Target: Putative anti-sigma regulatory factor, serine/threonine protein kinase, from Paracoccaceae (the sequence may be one domain of it).

Target sequence: MPCDRGLSSRITLPSAPLAVREALASLVGSPVIRSLPQEDRLNAEILLAEVLNNCVEHAYGDGKGEIEVSLALRRGRLACEIVDRGRPMAGRTLPPRRDLRAGAAPPLAEGGFGWPIIRALARDLAYRNENGVNRLTFRLGPAEAECCP

Starting binder sequence: QARRRRASLRFRGGRYNAEDIEDMSEEQLQELAQYLADRYFARRSWLSEEAQQKARKILKRFDKGDLRDFIRSYLRGR

This is the structural model for those sequences.
């Protein structure tokens, strides 16, 4: 039985560009991310940068608030959860009011730029808004090398 | 008139709004996307060079629809 040794990391940061930069450096240098193969470390760096930037620009905008990031290794893959209390995402996770706008996809509406990159890198991407709390979860997708040569 | 301009991008001496993007070829879309990626990552210079290069490779595999979505995110409205 593989033993998950509890490699995990959790940080909380204010919604501000400098705080995002410092948080990203801390997360990329964490044991959780450093334990990944290089391809996955780069993917995690890109993904977290895009997601945190979306929180600052779109969830909070000019407003104040906190962002919580949780990382864990699960079966050798990175699992990520980002939590904020900003504006609900006009999300691809079928927020009721965005579904009423036929054909509206998050990259074309309010989801902010970079969603095509996030979708390309993330697996099991899911979003929920419950009681004013936005929760985005995803896992790192397989590297292209997972395909048999 | 003193009204604000519509969102547009300057690229290689031209200006491109959302409608212009619909008429661009895949080659033109790819060139514009790479240009925007340069600008996007310049604002995130703390991202490693290797991560930036990987993101550019991802963009090279985008089809026209994905490229348009990426470019349109740069042309957000008010």
């Amino acid at each position: 039985m593989p033993c998950d040794r509890g490699l995990s990391s959790r940080i909380t940061l204010p919604s501000a560009p400098l705080a995002v930069r410092e948080a990203l450096a801390s997360l990329v240098g964490s044991p959780v991310i450093r334990s990944l193969p290089q391809e996955d470390r780069l993917n995690a760096e890109i993904l977290l940068a895009e997601v945190l930037n979306n929180c600052v620009e779109h969830a909070y905008g000019d407003g104040k608030g906190e962002i919580e990031v949780s990382l864990a290794l699960r079966r050798g893959r990175l699992a990520c959860e980002i939590v904020d209390r900003g504006r609900p995402m006009a999300g691809r996770t079928l927020p009721p009011r965005r579904d009423l706008r036929a054909g509206a996809a998050p990259p074309l509406a309010e989801g902010g730029f970079g969603w095509p990159i996030i979708r390309a890198l993330a697996r099991d991407l899911a979003y929920r808004n419950e009681n004013g709390v936005n929760r985005l979860t995803f896992r790192l997708g397989p590297a292209e090398a997972e395909c048999c040569p | 008139q003193a009204r604000r301009r519509r969102a547009s991008l300057r690229f290689r001496g031209g200006r491109y709004n959302a409608e212009d993007i619909e008429d661009m070829s895949e080659e033109q879309l790819q060139e514009l996307a790479q240009y925007l990626a340069d600008r996007y990552f310049a604002r995130r210079s703390w991202l490693s060079e290797e991560a930036q290069q990987k993101a550019r490779k991802i963009l090279k595999r985008f089809d026209k629809g994905d490229l348009r979505d990426f470019i349109r995110s740069y042309l957000r409205g008010r």

Every structure and every outcome described here is a model's prediction; none of it was measured in an experiment.

### Design 1: R44H

The starting binder served as the first running best. Its Arg44, in the third helix, packed against the target's Asn53. The replacement was histidine. Per the model, binding after R44H, relative to the running best, moved neither up nor down, so the arginine stayed. His44 made no lasting contact with the target. The complex resettled, with binder residues Tyr40, Phe41 and Ala55 gaining contacts along the target's loop at Gly112 and Phe113. Those gains may have offset the lost contact with Asn53.

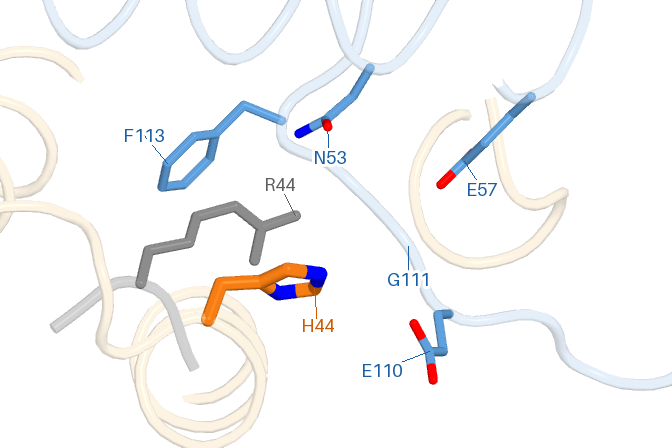
R44H, with the old side chain in gray, the new one in orange and target residues, including Asn53, Glu57 and Phe113, in blue. The close-ups each come from a single predicted structure, whose polar contacts are dashed; the description keeps to bonds found in a majority of the models.

### Design 2: I58Y

Ile58 sat in the binder's fourth helix and packed on the target's Leu121. The replacement was tyrosine, larger and carrying a hydroxyl. Tagged I58Y, the binder was now predicted to bind the target less readily, and isoleucine was kept. Tyr58 still packed on Leu121, and it added packing on Ala120 and a hydrogen bond to that residue's backbone. The local contacts therefore don't explain the result. One possibility is that the bulkier, more polar side chain was costly to fit at this greasy spot.

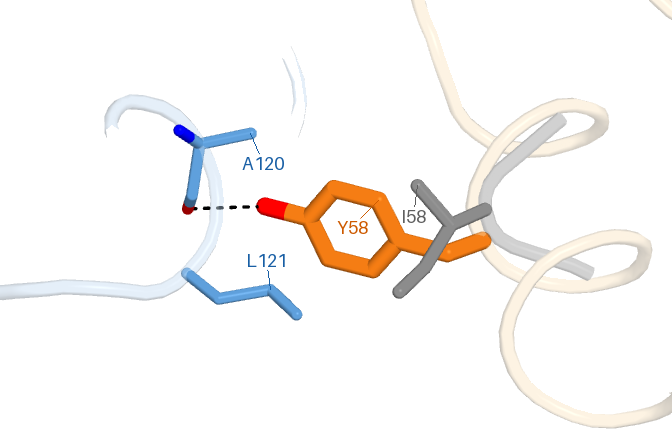
I58Y beside the target's Ala120 and Leu121.

### Design 3: Y40R and S48K

Two replacements came together. Tyr40, in the third helix, hydrogen-bonded to the target's Glu50 and packed on Glu50 and Phe113. Ser48, in the loop before the fourth helix, bonded to the target's Glu45 through both its backbone and its side chain. According to the prediction, the Y40R and S48K variant bound the target worse than the running best, which was left unchanged. Arg40 formed a salt bridge with Glu50 and still packed on Phe113. Lys48 kept the backbone bond and packed on Glu45, but the side-chain hydrogen bond was gone. That loss may have mattered, although the pair can't be separated.

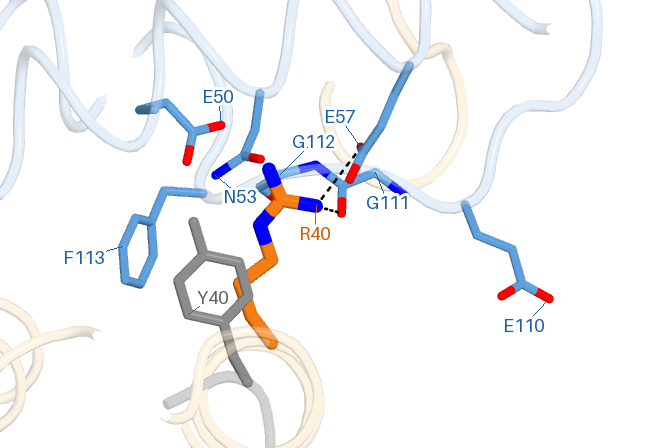
Y40R near the target's Glu50, Glu57, Gly112 and Phe113.

### Design 4: E50D and F62W

The binder's Glu50, at the start of the fourth helix, packed on the target's Leu42. Phe62, in the loop after that helix, packed on the target's Pro116 and Ile117. The replacements were a shorter acid and a larger aromatic. Per the model, binding after E50D and F62W, relative to the running best, moved neither up nor down, and neither replacement was carried forward. Asp50 held on to Leu42, while Trp62 kept both of its contacts and reached Phe113 as well. Elsewhere, Tyr40 stopped packing on the target's Glu50 and Arg44 left Asn53, which may have cancelled the gain.

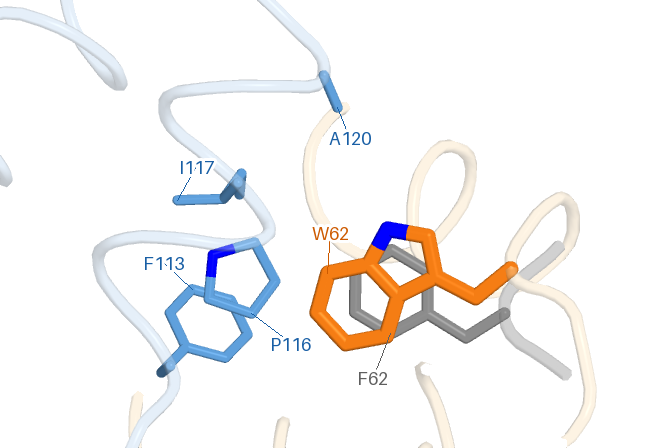
F62W among the target's Phe113, Pro116, Ile117 and Ala120.

### Design 5: S48A and A51N

Ser48 still held the target's Glu45 with backbone and side-chain hydrogen bonds. One turn along, in the fourth helix, Ala51 packed on the target's Glu45 and Ile46. The replacements were alanine and asparagine. Tagged S48A and A51N, the binder was now predicted to bind the target far less readily, and both original residues stayed. The model gave no dependable placement for this variant, so its new contacts can't be read. Alanine has no hydroxyl with which to replace serine's side-chain bond, which is a plausible part of the loss, but the two replacements weren't tested apart here.

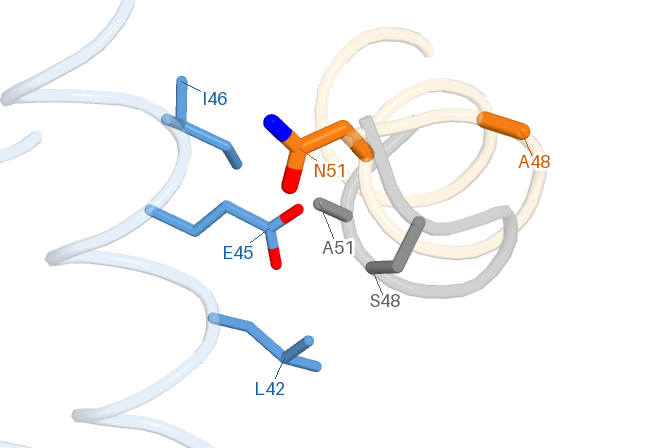
S48A and A51N laid onto the earlier design's pose, near the target's Leu42, Glu45 and Ile46.

### Design 6: A51T

This time Ala51, packed on the target's Glu45 and Ile46, was replaced alone, by threonine. According to the prediction, the A51T variant bound the target worse than the running best, so alanine remained. Thr51 kept both packing contacts and even added a hydrogen bond to Glu45. Yet the complex shifted, and Ser48 lost both of its bonds to that same glutamate, while Arg44 came away from Asn53. The likely reading is that the larger side chain crowded a close-fitting spot and disturbed better contacts beside it.

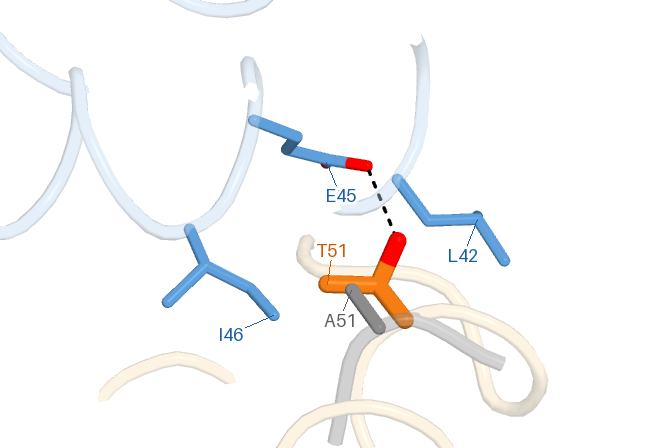
A51T against the target's Leu42, Glu45 and Ile46.

### Design 7: D69E

Asp69, in the binder's fifth helix, made only a marginal contact with the target's Pro116. The replacement, glutamate, has the same charge on a longer side chain. Per the model, binding after D69E, relative to the running best, moved upward, and this variant became the new running best. Glu69 packed on Pro116 and formed a salt bridge with the target's Arg119. The binder also resettled: Tyr40, Phe41 and Ala55 gained contacts at Gly112 and Phe113, while Tyr40 lost its packing on Glu50 and Arg44 its contact with Asn53. The extra length probably let the acid reach a basic partner.

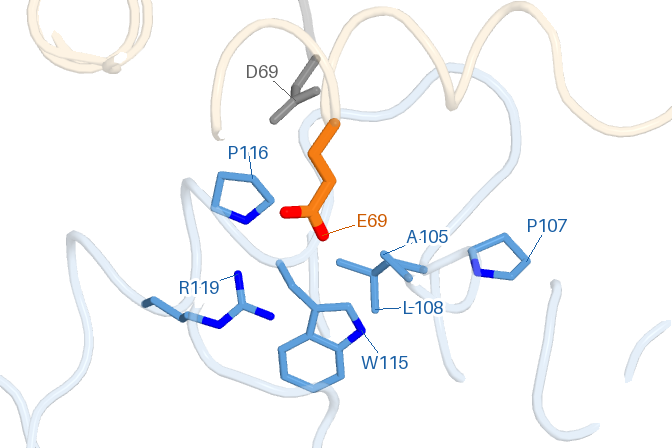
D69E near the target's Pro107, Trp115, Pro116 and Arg119.

### Design 8: R76I

Near the end of the binder's fifth helix, Arg76 packed on the target's Pro107. The replacement was isoleucine. Tagged R76I, the binder was now predicted to bind the target as before, and the running best was kept. Ile76 lost the proline and only grazed the target's Glu110, and Ile58 no longer packed on Ile117. The contact with Pro107 was probably worth little.

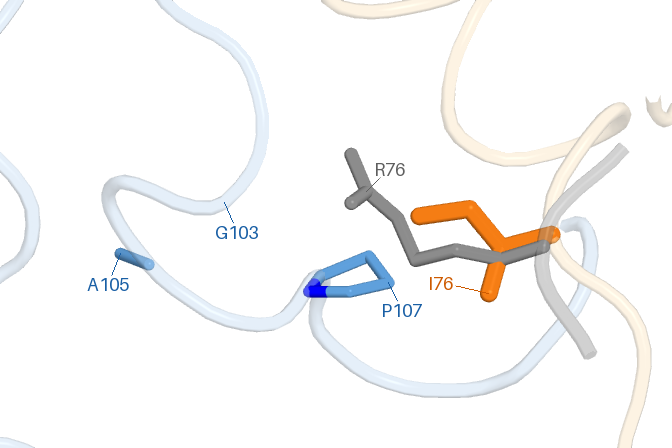
R76I near the target's Gly103, Ala105 and Pro107.

### Design 9: Y40V and W46D

In the running best, Tyr40 hydrogen-bonded to the target's Glu50 and packed on Gly112 and Phe113. Trp46, in the loop after the third helix, packed on the target's Arg21, Leu24 and Ala49. The replacements were a small greasy residue and a small acid. According to the prediction, the Y40V and W46D variant bound the target better than the running best and took its place. Val40 packed on Gly111, Gly112 and Phe113. Asp46 kept Arg21 and Leu24 and gained a hydrogen bond to Asn53. Nearby, the binder's Arg44 now formed a salt bridge with the target's Glu50 and packed on Asn53. An acid beside Arg21 is a sensible match of charge, but the pair was tested only together.

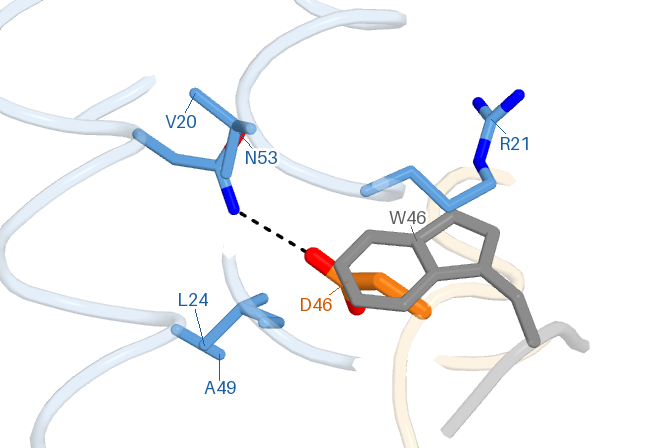
W46D among the target's Arg21, Leu24, Ala49 and Asn53.

### Design 10: K54S and A55W

Lys54, in the fourth helix, formed a salt bridge with the target's Glu39, hydrogen-bonded to Asn43 and packed on Leu42 and Ile46. Its neighbor Ala55 packed on the target's Phe113. The replacements were serine and tryptophan. Per the model, binding after K54S and A55W, relative to the running best, moved sharply downward, so both were dropped. Ser54 kept only the packing on Leu42, and Trp55 packed on Ile46 instead of Phe113. Serine is probably too short to replace what lysine did, though the share owed to tryptophan is unknown.

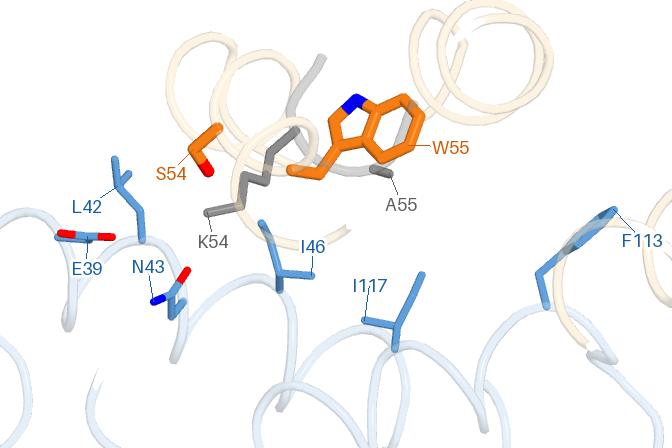
K54S and A55W near the target's Glu39, Asn43, Ile46 and Phe113.

### Design 11: K54Q and A55Y

The same two positions changed again, starting from the same lysine and alanine with the same contacts. Now the replacements were glutamine and tyrosine. Tagged K54Q and A55Y, the binder was now predicted to bind the target more readily, and it became the running best. Gln54 hydrogen-bonded to the target's Glu39 and Asn43 and packed on Leu42, Asn43 and Ile46. Tyr55 packed on Ile46 and Ile117 and hydrogen-bonded to Glu50. Tyrosine's mix of ring and hydroxyl seems to suit a spot with both greasy and polar neighbors, but neither replacement was tested alone.

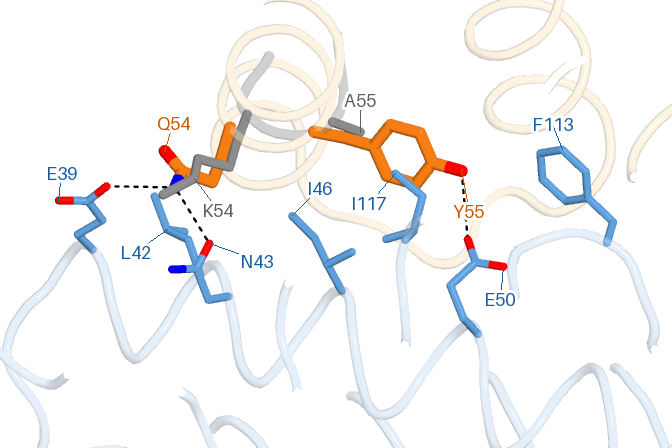
K54Q and A55Y among the target's Glu39, Asn43, Ile46, Glu50 and Ile117.

### Design 12: S45G and R72A

Ser45, in the loop after the third helix, only grazed the target's Arg21. Arg72, in the fifth helix, had no lasting contact with the target. The replacements were glycine and alanine. According to the prediction, the S45G and R72A variant bound the target no differently from the running best, which stood. Gly45 touched Arg21 as lightly as before, and Ala72 touched nothing steadily. With so little contact at stake, a small effect is what one would expect.

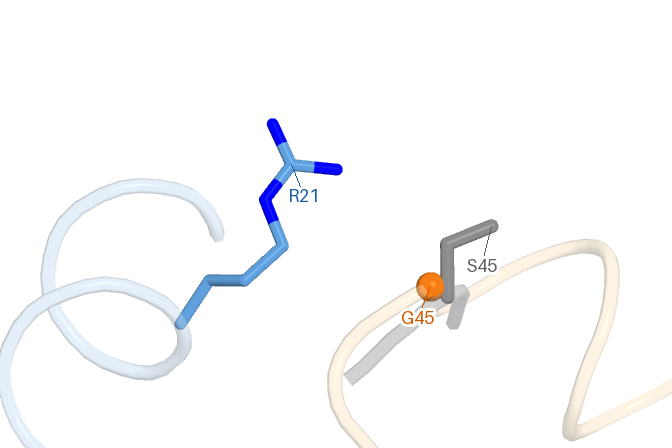
S45G beside the target's Arg21.

### Design 13: A42R and S45G

Glycine at position 45 returned, now paired with arginine in place of Ala42, a third-helix residue with no steady contact. Ser45 again did no more than graze the target's Arg21. Per the model, binding after A42R and S45G, relative to the running best, moved neither up nor down, and neither was adopted. Arg42 found no lasting partner, and Gly45 kept the same faint touch. Leu47 lost its packing on the target's Ile46. A charge that meets no partner probably adds little.

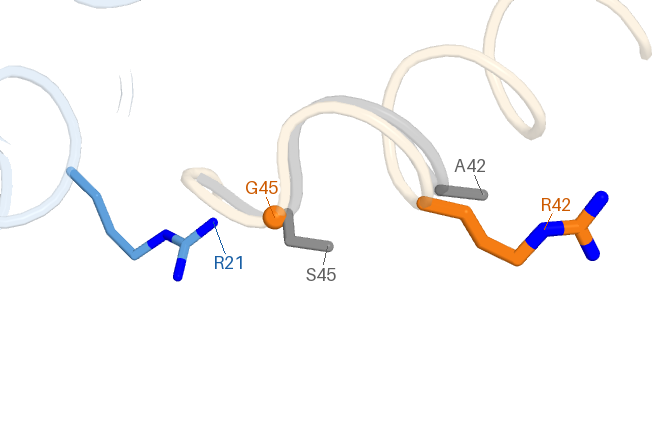
A42R and S45G near the target's Arg21.

### Design 14: E22R

Glu22, in the binder's second helix, had no steady contact with the target. The replacement, arginine, reversed its charge. Tagged E22R, the binder was now predicted to bind the target as before, and glutamate stayed. Arg22 made no steady contact either. The position probably lies too far from the interface for its charge to count for much.

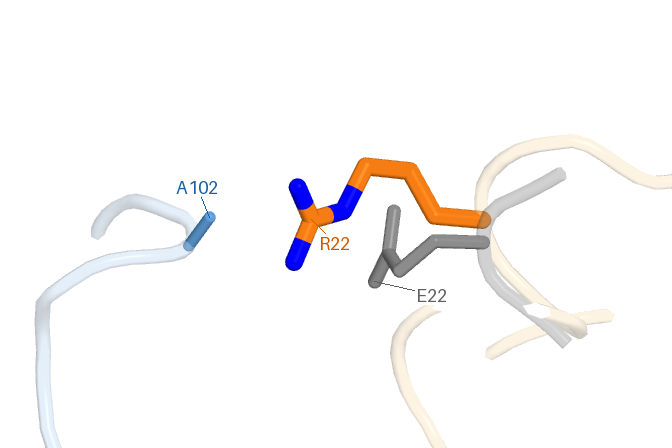
E22R, with the target's Ala102 nearby.

### Design 15: R4L and A51N

Arg4, in the first helix, had no steady contact with the target, while Ala51 now packed on Glu45 alone. The replacements were leucine and asparagine. According to the prediction, the R4L and A51N variant bound the target worse than the running best, which was retained. Leu4 also touched nothing steadily. Asn51 hydrogen-bonded to Glu45, but the shifted complex lost Arg44's packing and Asp46's hydrogen bond, both on Asn53, and Leu47's contact with Glu45. Asparagine's larger side chain may have forced that shift, though leucine can't be formally excluded.

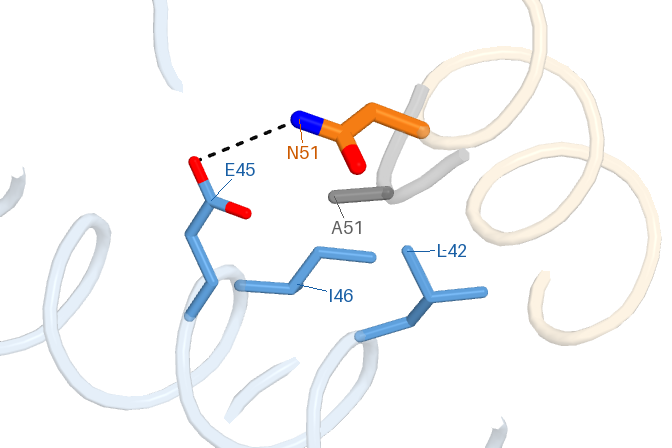
A51N facing the target's Leu42, Glu45 and Ile46.

### Design 16: D46Y and Y55Q

Asp46 packed on the target's Arg21 and Leu24 and hydrogen-bonded to Asn53. Tyr55 packed on Ile46 and Ile117 and hydrogen-bonded to Glu50. The replacements were tyrosine and glutamine. Per the model, binding after D46Y and Y55Q, relative to the running best, moved sharply downward, and both original residues were kept. Tyr46 packed on Arg21, Leu24 and Ala49 but lost the bond to Asn53. Gln55 only skimmed the residues that Tyr55 had held. Glutamine has no aromatic ring to pack on the two isoleucines, a likely contributor, though the replacements weren't separated.

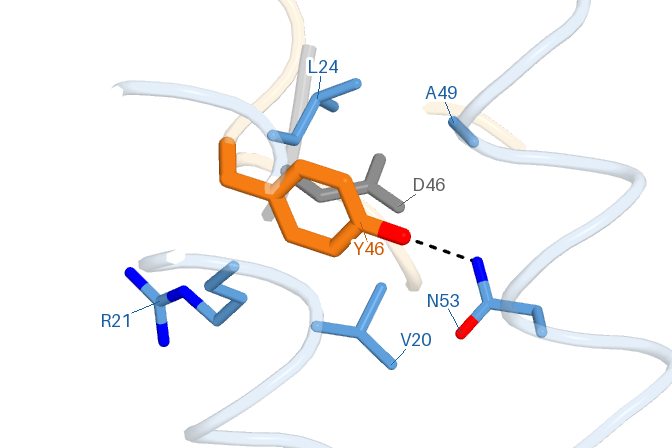
D46Y near the target's Arg21, Leu24, Ala49 and Asn53.

### Design 17: A51K

Ala51, packed on the target's Glu45, was replaced alone by lysine, whose charge is opposite to that of the glutamate. Tagged A51K, the binder was now predicted to bind the target less readily, and alanine stayed. Lys51 did form a salt bridge with Glu45 and packed on it. Meanwhile the complex shifted: Arg44 lost its salt bridge with Glu50 and its packing on Asn53, and Asp46 lost its packing on Arg21. The new charge pair probably didn't repay the disturbance caused by a long side chain.

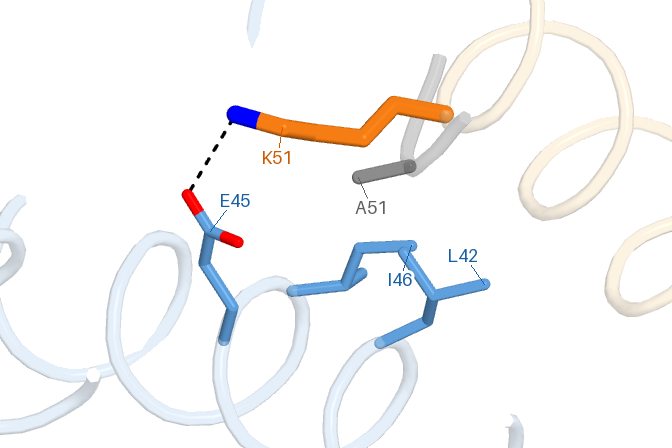
A51K beside the target's Leu42, Glu45 and Ile46.

### Design 18: R44M and D46E

By now Arg44 did far more than in the starting binder: salt bridges with the target's Glu50 and Glu57, packing on Asn53 and a backbone hydrogen bond to Arg21. Asp46 packed on Arg21 and Leu24 and bonded to Asn53. The replacements were methionine and glutamate. According to the prediction, the R44M and D46E variant bound the target worse than the running best, so neither was carried forward. Met44 packed only on Ala49, while Glu46 kept every contact of Asp46. Methionine has no charge to offer the two glutamates, which probably accounts for much of the loss.

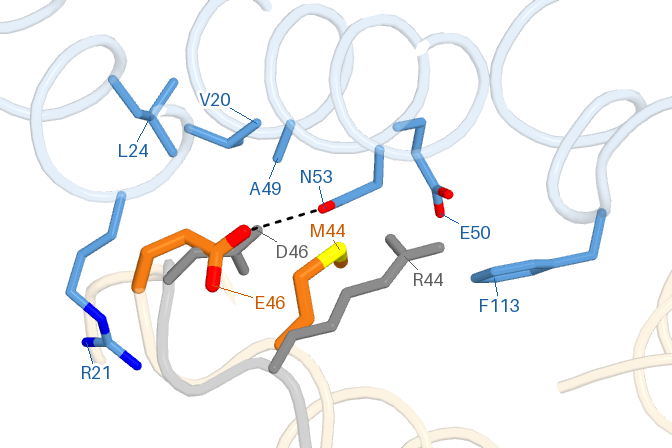
R44M and D46E among the target's Arg21, Ala49, Glu50 and Asn53.

### Design 19: Q54Y and G65W

Gln54 hydrogen-bonded to the target's Glu39 and Asn43 and packed on Leu42, Asn43 and Ile46. Gly65, at the start of the fifth helix, made a backbone hydrogen bond to the target's Arg98. The replacements were both large aromatics. Per the model, binding after Q54Y and G65W, relative to the running best, moved neither up nor down, and the running best stood. Tyr54 packed on all four residues but lost the hydrogen bonds, and Trp65 packed on Arg98 without the backbone bond. Added packing may have balanced lost polar contacts.

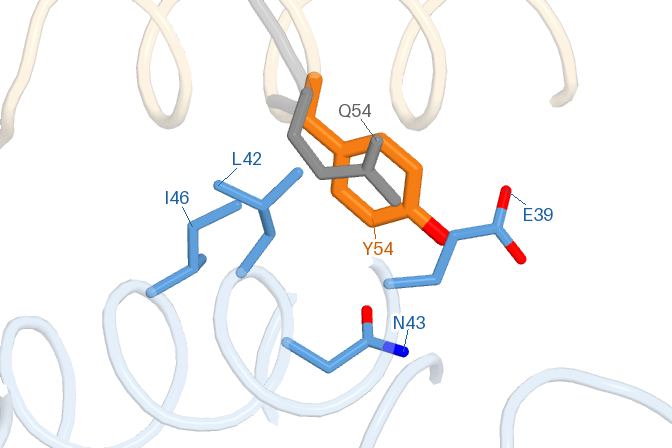
Q54Y across the target's Glu39, Leu42, Asn43 and Ile46.

### The best design and what this target wants

The overall best was the binder carrying D69E, Y40V, W46D, K54Q and A55Y, predicted to bind far better than the starting binder.

Final binder sequence: QARRRRASLRFRGGRYNAEDIEDMSEEQLQELAQYLADRVFARRSDLSEEAQQQYRKILKRFDKGDLREFIRSYLRGR

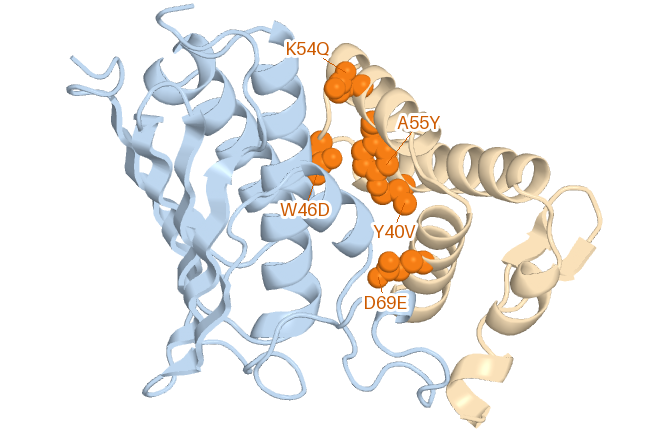
The whole final complex, with the target in pale blue, the binder in pale orange and the side chains that differ from the start as orange spheres.

The predictions favor a binder whose fourth helix lies closely on the target's helical residues from Glu39 to Glu50. Position 51 should stay alanine: threonine and lysine each scored worse alone, even with new bonds to Glu45, and asparagine fared no better in company. Ser48 is best left in place, since both designs that changed it lost ground, though each carried a second replacement. At position 54, a side chain that spans Glu39, Asn43 and the greasy residues between them is favored; glutamine does this, and tyrosine may serve too. Tyrosine looks well suited to position 55, between Ile46, Ile117 and Glu50.

Around the target's Arg21 and Asn53, a small acid at position 46 is favored over a large aromatic, though always on evidence from paired replacements. Arg44 beside it appears to matter once it reaches Glu50 and Glu57; before that, histidine did as well. Val40 suits the loop at Phe113, again with the caution that it arrived with W46D.

At the other end, greasy side chains belong against Pro116, Ile117 and Leu121. Ile58 is better than tyrosine there, while Phe62 and tryptophan look interchangeable. Glu69 is favored over aspartate, and its packing on Pro116 persists in the final complex, although the salt bridge to Arg119 does not.

What to avoid is bulk at position 51, and short or weakly packing side chains at 54 and 55. Changes at positions 4, 22, 42, 45 and 72, which touch the target faintly or not at all, offer little to gain. Most broadly, a new bond is no guarantee of better predicted binding if making it pulls neighboring contacts apart.